Changes to a nanobody against an HTH cro/C1-type domain-containing protein

The target was an HTH cro/C1-type domain-containing protein, or possibly one domain of it: MKKVPDILSVFGDRVRELRQAKGLSQEGFATACGLDRTYISGIERGKRNVSLRNMKLIAHSLGVKLSTLVEGL

Starting nanobody: EVQLLESGGGEVQPGGSLRLSCAASGFDISRTRVSWYRQAPGKQREWVSTILNEKIKMYAESVKGRFTISRDNAKNTLYLQMSSLRAEDTAVYYCAAKGYGSPGKRTDDGPPESYWGQGTLVTVKP

Here is the predicted structure of the unmutated complex.
């Protein structure tokens, strides 16, 4: 069955997977992004509709292009 | 039983190419993130590349444009194509995979990769 997952959940899972691969804690990642840890946690849990500016900060901190981070969304 | 087995390492001249393979057994390589890491003598292990799916591949800045991660789901095998190799790329290369039931999936700082291969040595001659 083809079901379209919630975009915030897909994005959040992707951010968490890439952060973990780089060995970063949520706190360390939030500091690197210049964002609050609670905000990062909310993103990873699919609870936040992330602004374009913040998506770019996240991509930069993960070392990927924004286009890669949002691929297929 | 989960196993990861790296191969393809060896000696190469600067500017040369190698392809590393990581054969996985005991789990489906397509269901989780899989990564390459490396450890040079006397240094800490460092992340090299991660594939989440065929469209989402990440690379450490030091290897961008020179290394390509891929996987063949039918063969349950992860690859790292290395080109334009430099002396600084000399290291033991490890593949690693996240376990399916690892804590920290959505809400915390889950553990590092659960499964690791034994490594394959890549030596780039000076």
């Amino acid at each position: 069955m083809k079901k379209v997952p919630d975009i915030l959940s897909v994005f959040g899972d992707r951010v968490r997977e890439l952060r973990q691969a780089k060995g970063l804690s949520q706190e360390g990642f939030a500091t690197a992004c210049g964002l609050d840890r609670t905000y990062i946690s909310g993103i990873e849990r699919g609870k936040r509709n992330v602004s374009l500016r913040n998506m770019k900060l996240i991509a930069h901190s993960l070392g990927v292009k924004l286009s890669t981070l949002v691929e297929g969304l | 039983e989960v196993q990861l087995l790296e191969s393809g390492g060896g000696e190469v001249q600067p500017g040369g190419s190698l392809r590393l393979s990581c054969a996985a057994s005991g789990f489906d390589i397509s269901r989780t993130r899989v990564s390459w890491y490396r450890q040079a003598p006397g240094k800490q292990r460092e992340w090299v590349s991660t594939i989440l799916n065929e469209k989402i591949k990440m690379y450490a800045e030091s290897v961008k444009g020179r290394f390509t991660i891929s996987r063949d789901n039918a063969k349950n095998t992860l690859y790292l194509q290395m080109s334009s190799l430099r002396a600084e790329d000399t290291a033991v290369y490890y593949c690693a995979a996240k376990g399916y039931g690892s804590p920290g999936k959505r809400t915390d700082d889950g553990p590092p990769e659960s499964y690791w291969g034994q490594g394959t040595l890549v030596t780039v001659k000076p």

All structures, and all verdicts on whether a change strengthened, weakened or maintained binding, were computed rather than measured.

The first design changed the binder's methionine 58 to leucine in CDR2 and glutamate 113 to phenylalanine in CDR3. Met58 had rested against target Leu18, Lys22 and Val64, while Glu113 grazed target Ala21. Predicted affinity was far lower than for the starting nanobody, which remained the reference. The variant could not be placed reliably. Branched leucine may have fitted less well than flexible methionine, although either change could have been responsible.

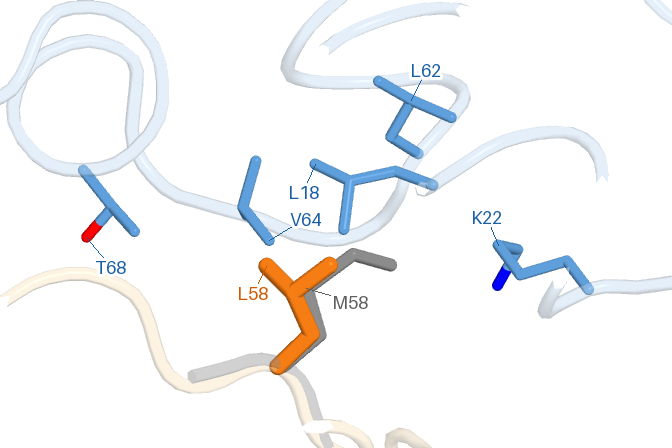
Methionine 58 to leucine near target Leu18, Lys22 and Val64, with the old side chain gray, the new one orange and target residues blue. Each close-up shows one of several predicted models, with close polar atoms joined by dashes; the description keeps to bonds found in a majority of the models.

In CDR3, glycine 104 to arginine was paired with lysine 105 to glycine. Gly104 had no lasting contact, and Lys105 made a backbone hydrogen bond to target Arg16. The design scored about level with the reference and was not kept. Arg104 lay against target Arg16, where charge repulsion may have offset the added packing, and Gly105 only brushed the target.

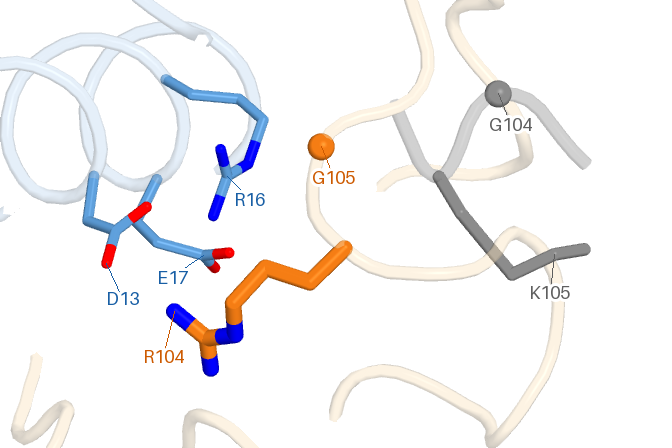
Glycine 104 to arginine and lysine 105 to glycine, beside target Asp13, Arg16 and Glu17.

Next came threonine 50 to isoleucine in CDR2 and threonine 107 to leucine in CDR3. Thr50 had sat against target Ala21, while Thr107 skimmed target Gln26 and Arg45. This was a much poorer predicted binder, with no dependable pose. Isoleucine may have crowded the helix at Ala21.

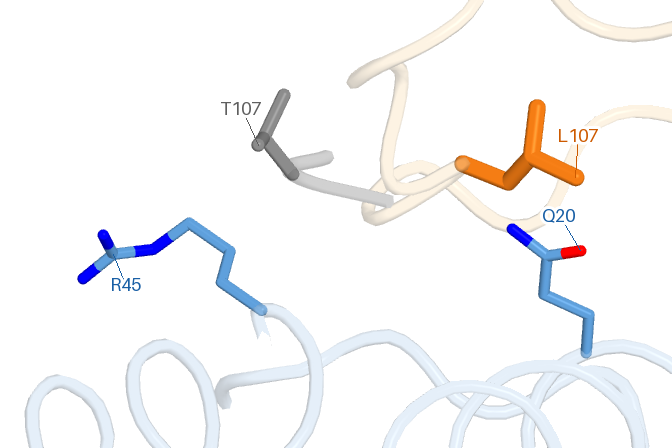
Threonine 107 to leucine, with target Gln20 and Arg45.

Asparagine 53 to threonine and glutamate 54 to aspartate altered two CDR2 residues that had no consistent target contact. Predicted affinity was higher, and both changes entered the reference. Asp54 formed a salt bridge with target Arg14, while Thr53 remained unengaged. The shorter acid probably positioned its charge better, though its effect was not isolated.

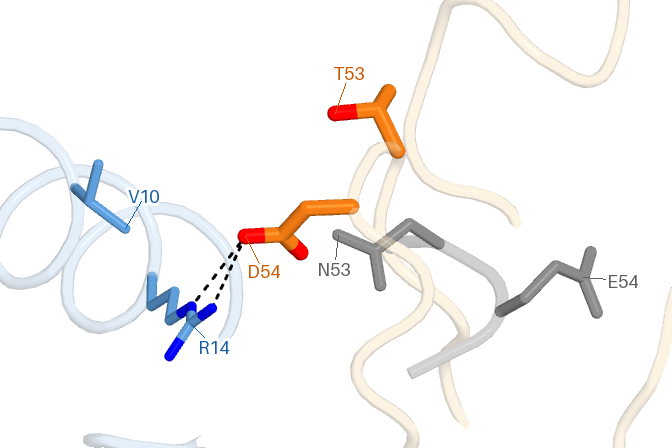
Asparagine 53 to threonine and glutamate 54 to aspartate, near target Val10 and Arg14.

Arginine 33 to isoleucine in CDR1 was combined with threonine 107 to leucine. Arg33 had lain along target Glu17 and Gln20, forming a salt bridge with the first and a hydrogen bond with the second; Thr107 had no stable partner. The design scored far below the reference. Ile33 touched target Glu17 and Ala21, and Leu107 stayed free. The binder shifted, bringing its Thr53 to Glu17 and its Lys98 to Ala21, but these contacts apparently could not replace arginine's polar bonds.

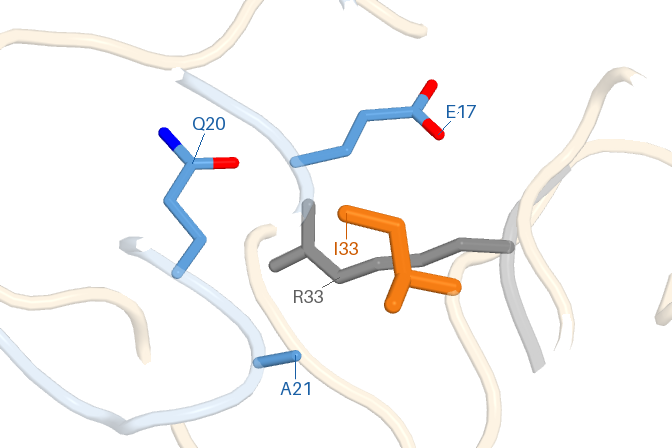
Arginine 33 to isoleucine, with target Glu17, Gln20 and Ala21.

Arginine 33 to isoleucine was then paired with glycine 110 to serine, at a CDR3 position without regular contact. Predicted affinity was far lower, and no convincing pose emerged. The change shared with the previous design made the loss of Arg33 the likelier cause.

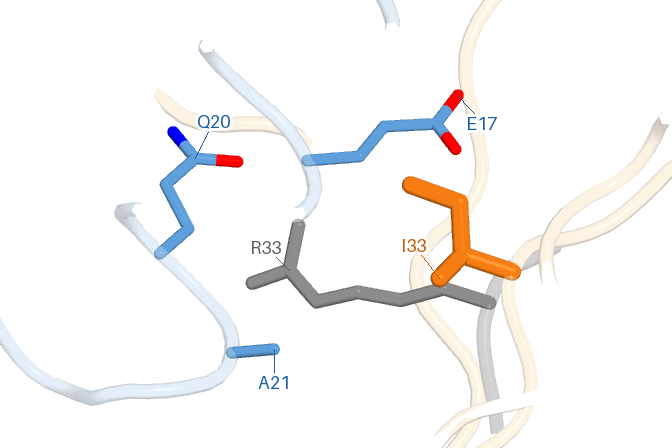
Arginine 33 to isoleucine, facing target Glu17, Gln20 and Ala21.

Another design changed arginine 33 to lysine, opposite target Glu17 and Gln20, and lysine 57 to glutamine, where CDR2 grazed target Thr68. It was a far poorer predicted binder and had no reliable placement. Positive charge alone seemed insufficient at position 33, perhaps because lysine lacks arginine's broad hydrogen-bonding guanidinium group.

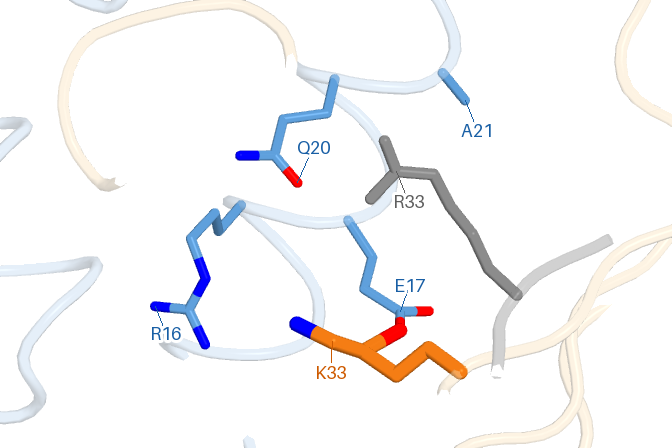
Arginine 33 to lysine, with target Arg16, Glu17, Gln20 and Ala21.

Glycine 110 to leucine and proline 111 to leucine replaced CDR3 residues with no persistent contacts. The design scored below the reference. Leu110 nevertheless met target Gly23, Leu24 and Ser25, and Leu111 met target Gln20. These contacts did not explain the loss; the original residues may have supported a better loop shape.

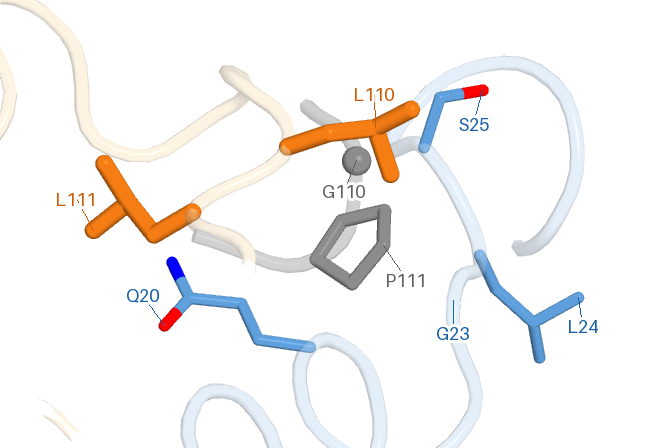
Glycine 110 to leucine and proline 111 to leucine, near target Gln20, Gly23, Leu24 and Ser25.

In CDR2, aspartate 54 to tryptophan accompanied isoleucine 56 to lysine. Asp54 had paired with target Arg14, and Ile56 had leaned on target Arg14 and Glu71. Predicted affinity was much lower, and the pose was uncertain. Removing an acid while adding a positive charge beside Arg14 was plausibly unfavorable.

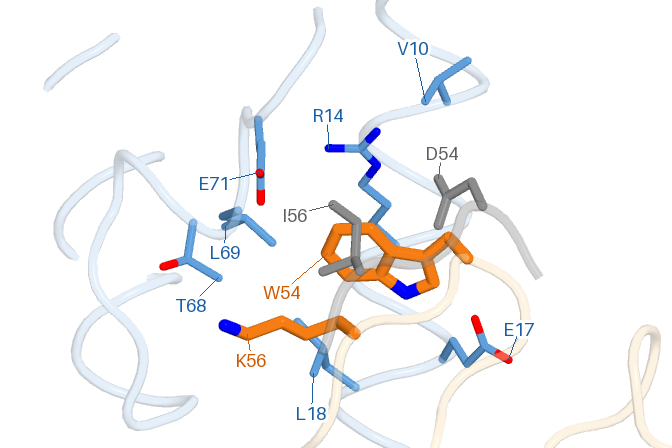
Aspartate 54 to tryptophan and isoleucine 56 to lysine, around target Arg14 and Glu71.

Arginine 33 to lysine was next combined with leucine 52 to tryptophan. Arg33 had held target Glu17 and Gln20, while Leu52 in CDR2 lay across target Arg14 and Glu17. The design scored far below the reference and could not be positioned with confidence. Tryptophan's bulk may have compounded the loss of arginine.

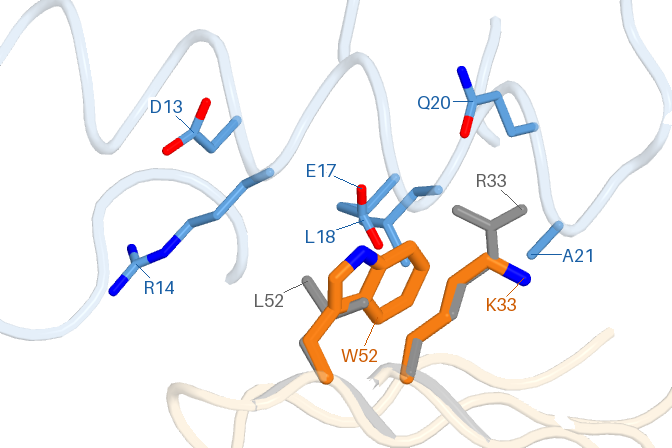
Arginine 33 to lysine and leucine 52 to tryptophan, along target Arg14, Glu17 and Gln20.

Aspartate 54 to glutamate came with aspartate 108 to tyrosine in CDR3. Asp54 had bridged to target Arg14, whereas Asp108 only brushed target Ser25. The result was a poorer predicted binder. In a shifted pose, Glu54 lost the bridge, Tyr108 met target Arg45, and binder Lys55 paired with target Glu71. This again suggested that the acid's length mattered at position 54.

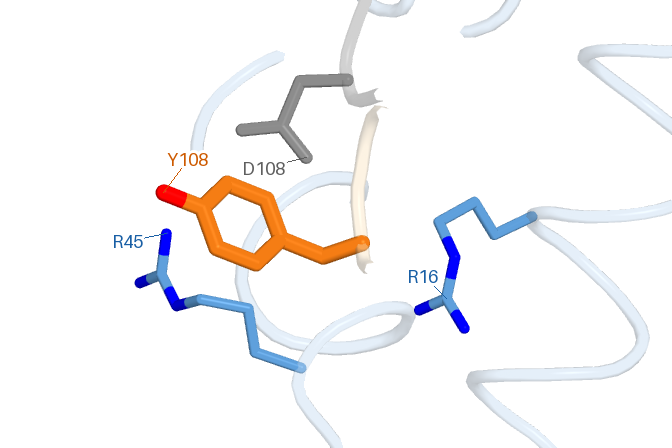
Aspartate 108 to tyrosine, with target Arg16 and Arg45.

Glycine 110 to serine and serine 114 to aspartate changed CDR3 residues that lacked stable target contacts. This design scored above the reference and replaced it. Neither new residue engaged the target. Elsewhere, binder Thr53 gained backbone and side-chain hydrogen bonds to target Glu17, binder Pro112 settled against target Ala21, and binder Arg33 lost its salt bridge. The benefit was presumably indirect, perhaps through loop conformation.

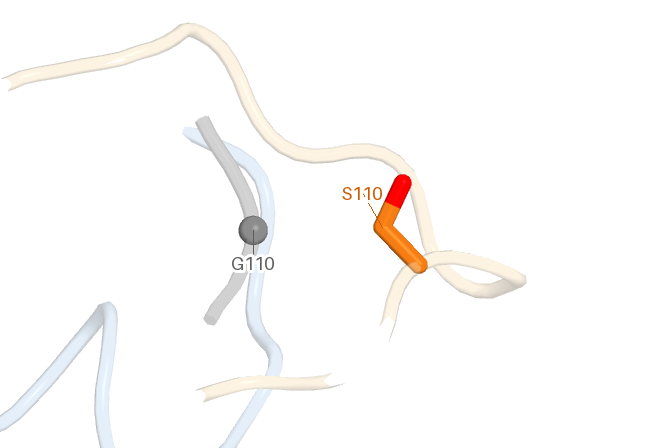
Glycine 110 to serine, with no target residue near enough to be drawn.

On this background, arginine 33 to isoleucine was tried with proline 103 to serine in CDR3. Both original residues had hydrogen-bonded to target Gln20, Pro103 through its backbone, and Arg33 also touched target Glu17. Predicted affinity was far lower. The pose moved, Ile33 retained only the Glu17 contact, Ser103 was unengaged, and binder Lys98 replaced Pro112 against target Ala21. Losing both bonds to Gln20 was a likely cause.

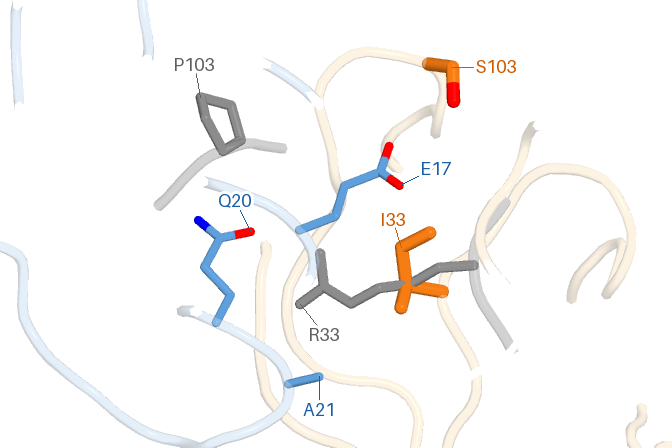
Arginine 33 to isoleucine and proline 103 to serine, with target Glu17, Gln20 and Ala21.

Threonine 53 to histidine was paired with aspartate 108 to glutamine. Thr53 had hydrogen-bonded to target Glu17, and Asp108 had skimmed target Ser25. This was a poorer predicted binder. His53 found no partner, while Gln108 hydrogen-bonded to Ser25. Binder Arg33 and Lys98 gained salt bridges to Glu17, but Lys98 approached the like-charged target Arg16, and some packing at target Leu69 and Ala21 disappeared. The losses apparently outweighed the new bonds.

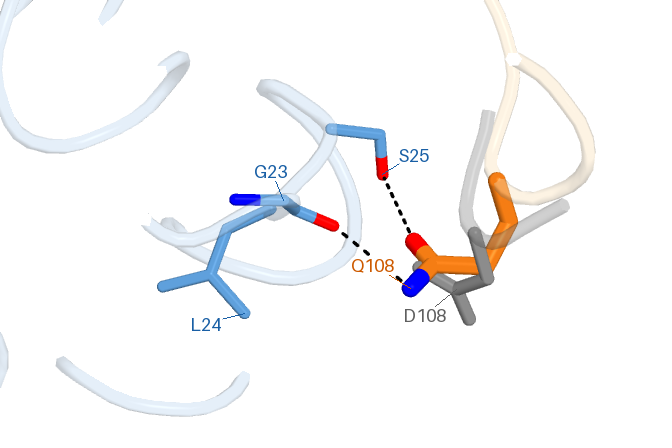
Aspartate 108 to glutamine, beside target Gly23, Leu24 and Ser25.

The next design changed aspartate 54 to arginine and methionine 58 to lysine. Asp54 had paired with target Arg14, and Met58 had nestled among target Leu18, Thr68 and Leu69. It scored far below the reference, without a trustworthy pose. Repulsion from Arg14 and a charge on a largely hydrophobic patch were both plausible penalties.

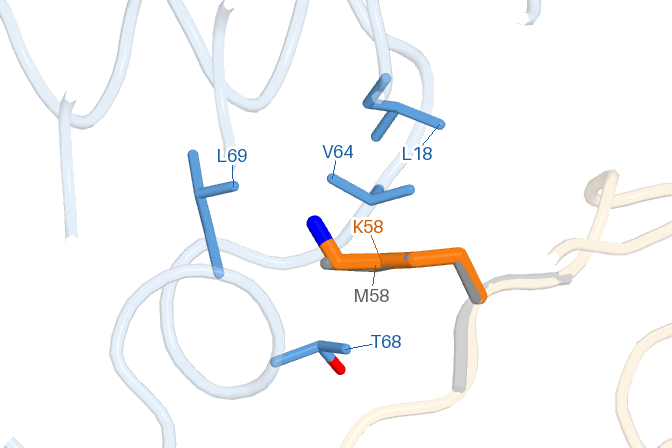
Methionine 58 to lysine, among target Leu18, Val64, Thr68 and Leu69.

Arginine 33 to leucine and aspartate 54 to glutamate were made together. Arg33 had contacted target Glu17 and Gln20, and Asp54 target Arg14. Predicted affinity was much lower. The binder adopted a different pose, with Leu33 against target Asp13, Arg14 and Glu17, and Glu54 making a backbone hydrogen bond to target Glu71 despite their like charges. The original polar pairings had probably helped fix its orientation.

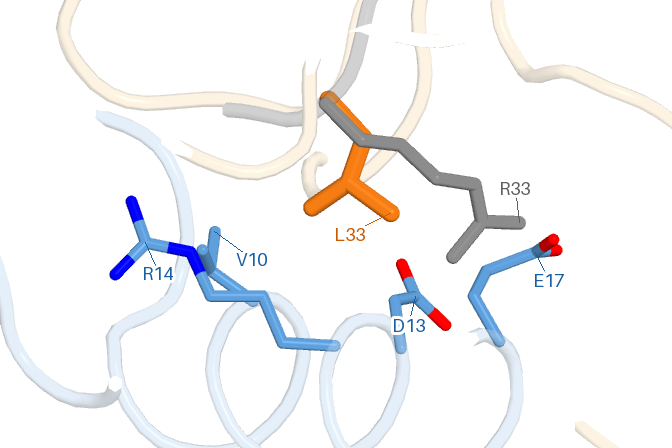
Arginine 33 to leucine, with target Val10, Asp13, Arg14 and Glu17.

Aspartate 54 to tyrosine was combined with proline 103 to asparagine. The old residues had supplied the salt bridge to target Arg14 and a backbone hydrogen bond to target Gln20, respectively. The design was a far poorer predicted binder, and its placement was unresolved. Tyrosine lacked the complementary charge, and replacing proline may have loosened CDR3.

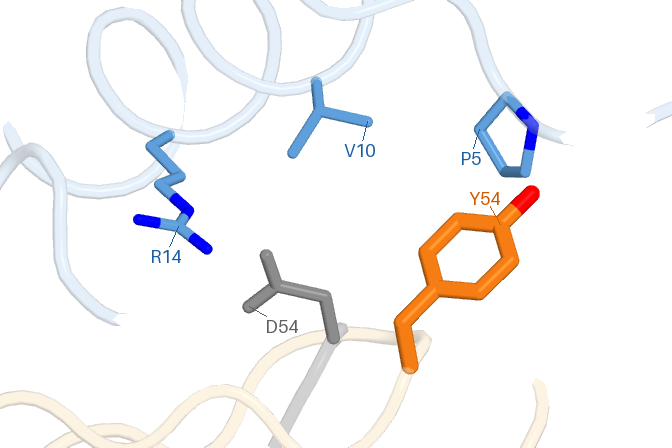
Aspartate 54 to tyrosine, near target Pro5, Val10 and Arg14.

The best design carried asparagine 53 to threonine, glutamate 54 to aspartate, glycine 110 to serine and serine 114 to aspartate. Its predicted affinity was far higher than the starting nanobody's, and its interface was modelled with moderate confidence.

Final sequence: EVQLLESGGGEVQPGGSLRLSCAASGFDISRTRVSWYRQAPGKQREWVSTILTDKIKMYAESVKGRFTISRDNAKNTLYLQMSSLRAEDTAVYYCAAKGYGSPGKRTDDSPPEDYWGQGTLVTVKP

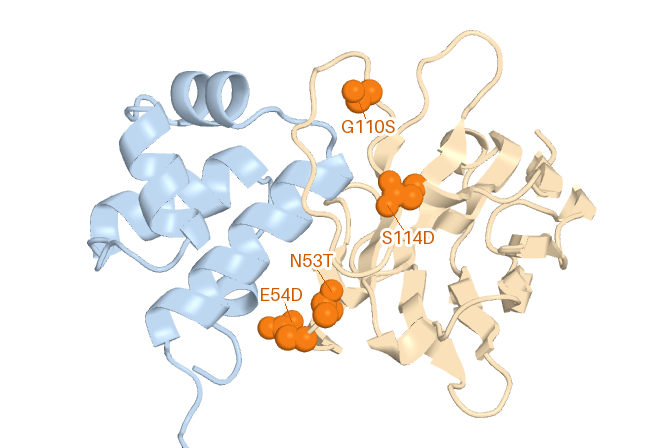
The final complex, with the target pale blue, the binder pale orange and side chains differing from the start as orange spheres.

The predictions favored a binder that matched the target helix from Arg14 to Lys22: a short acid at binder position 54 for Arg14, a small hydrogen-bonding threonine at 53 for Glu17, and arginine at 33 with the Pro103 backbone for Gln20. Nonpolar binder residues completed the fit, with Leu52 and Ile56 against target Arg14, Met58 on target Leu18, Thr68 and Leu69, and Pro112 on target Ala21. Framework Tyr37 and Trp47 also made contact but were never varied. In CDR3, the small polar pair Ser110 and Asp114 was favored without directly engaging the target.

Because changes came in pairs, these single-position preferences remained inferences. The predictions disfavored designs that replaced Arg33, even with lysine, put larger or positive residues at 54, added positive charge at 56 or 58, or introduced bulky hydrophobic residues into CDR2 or CDR3.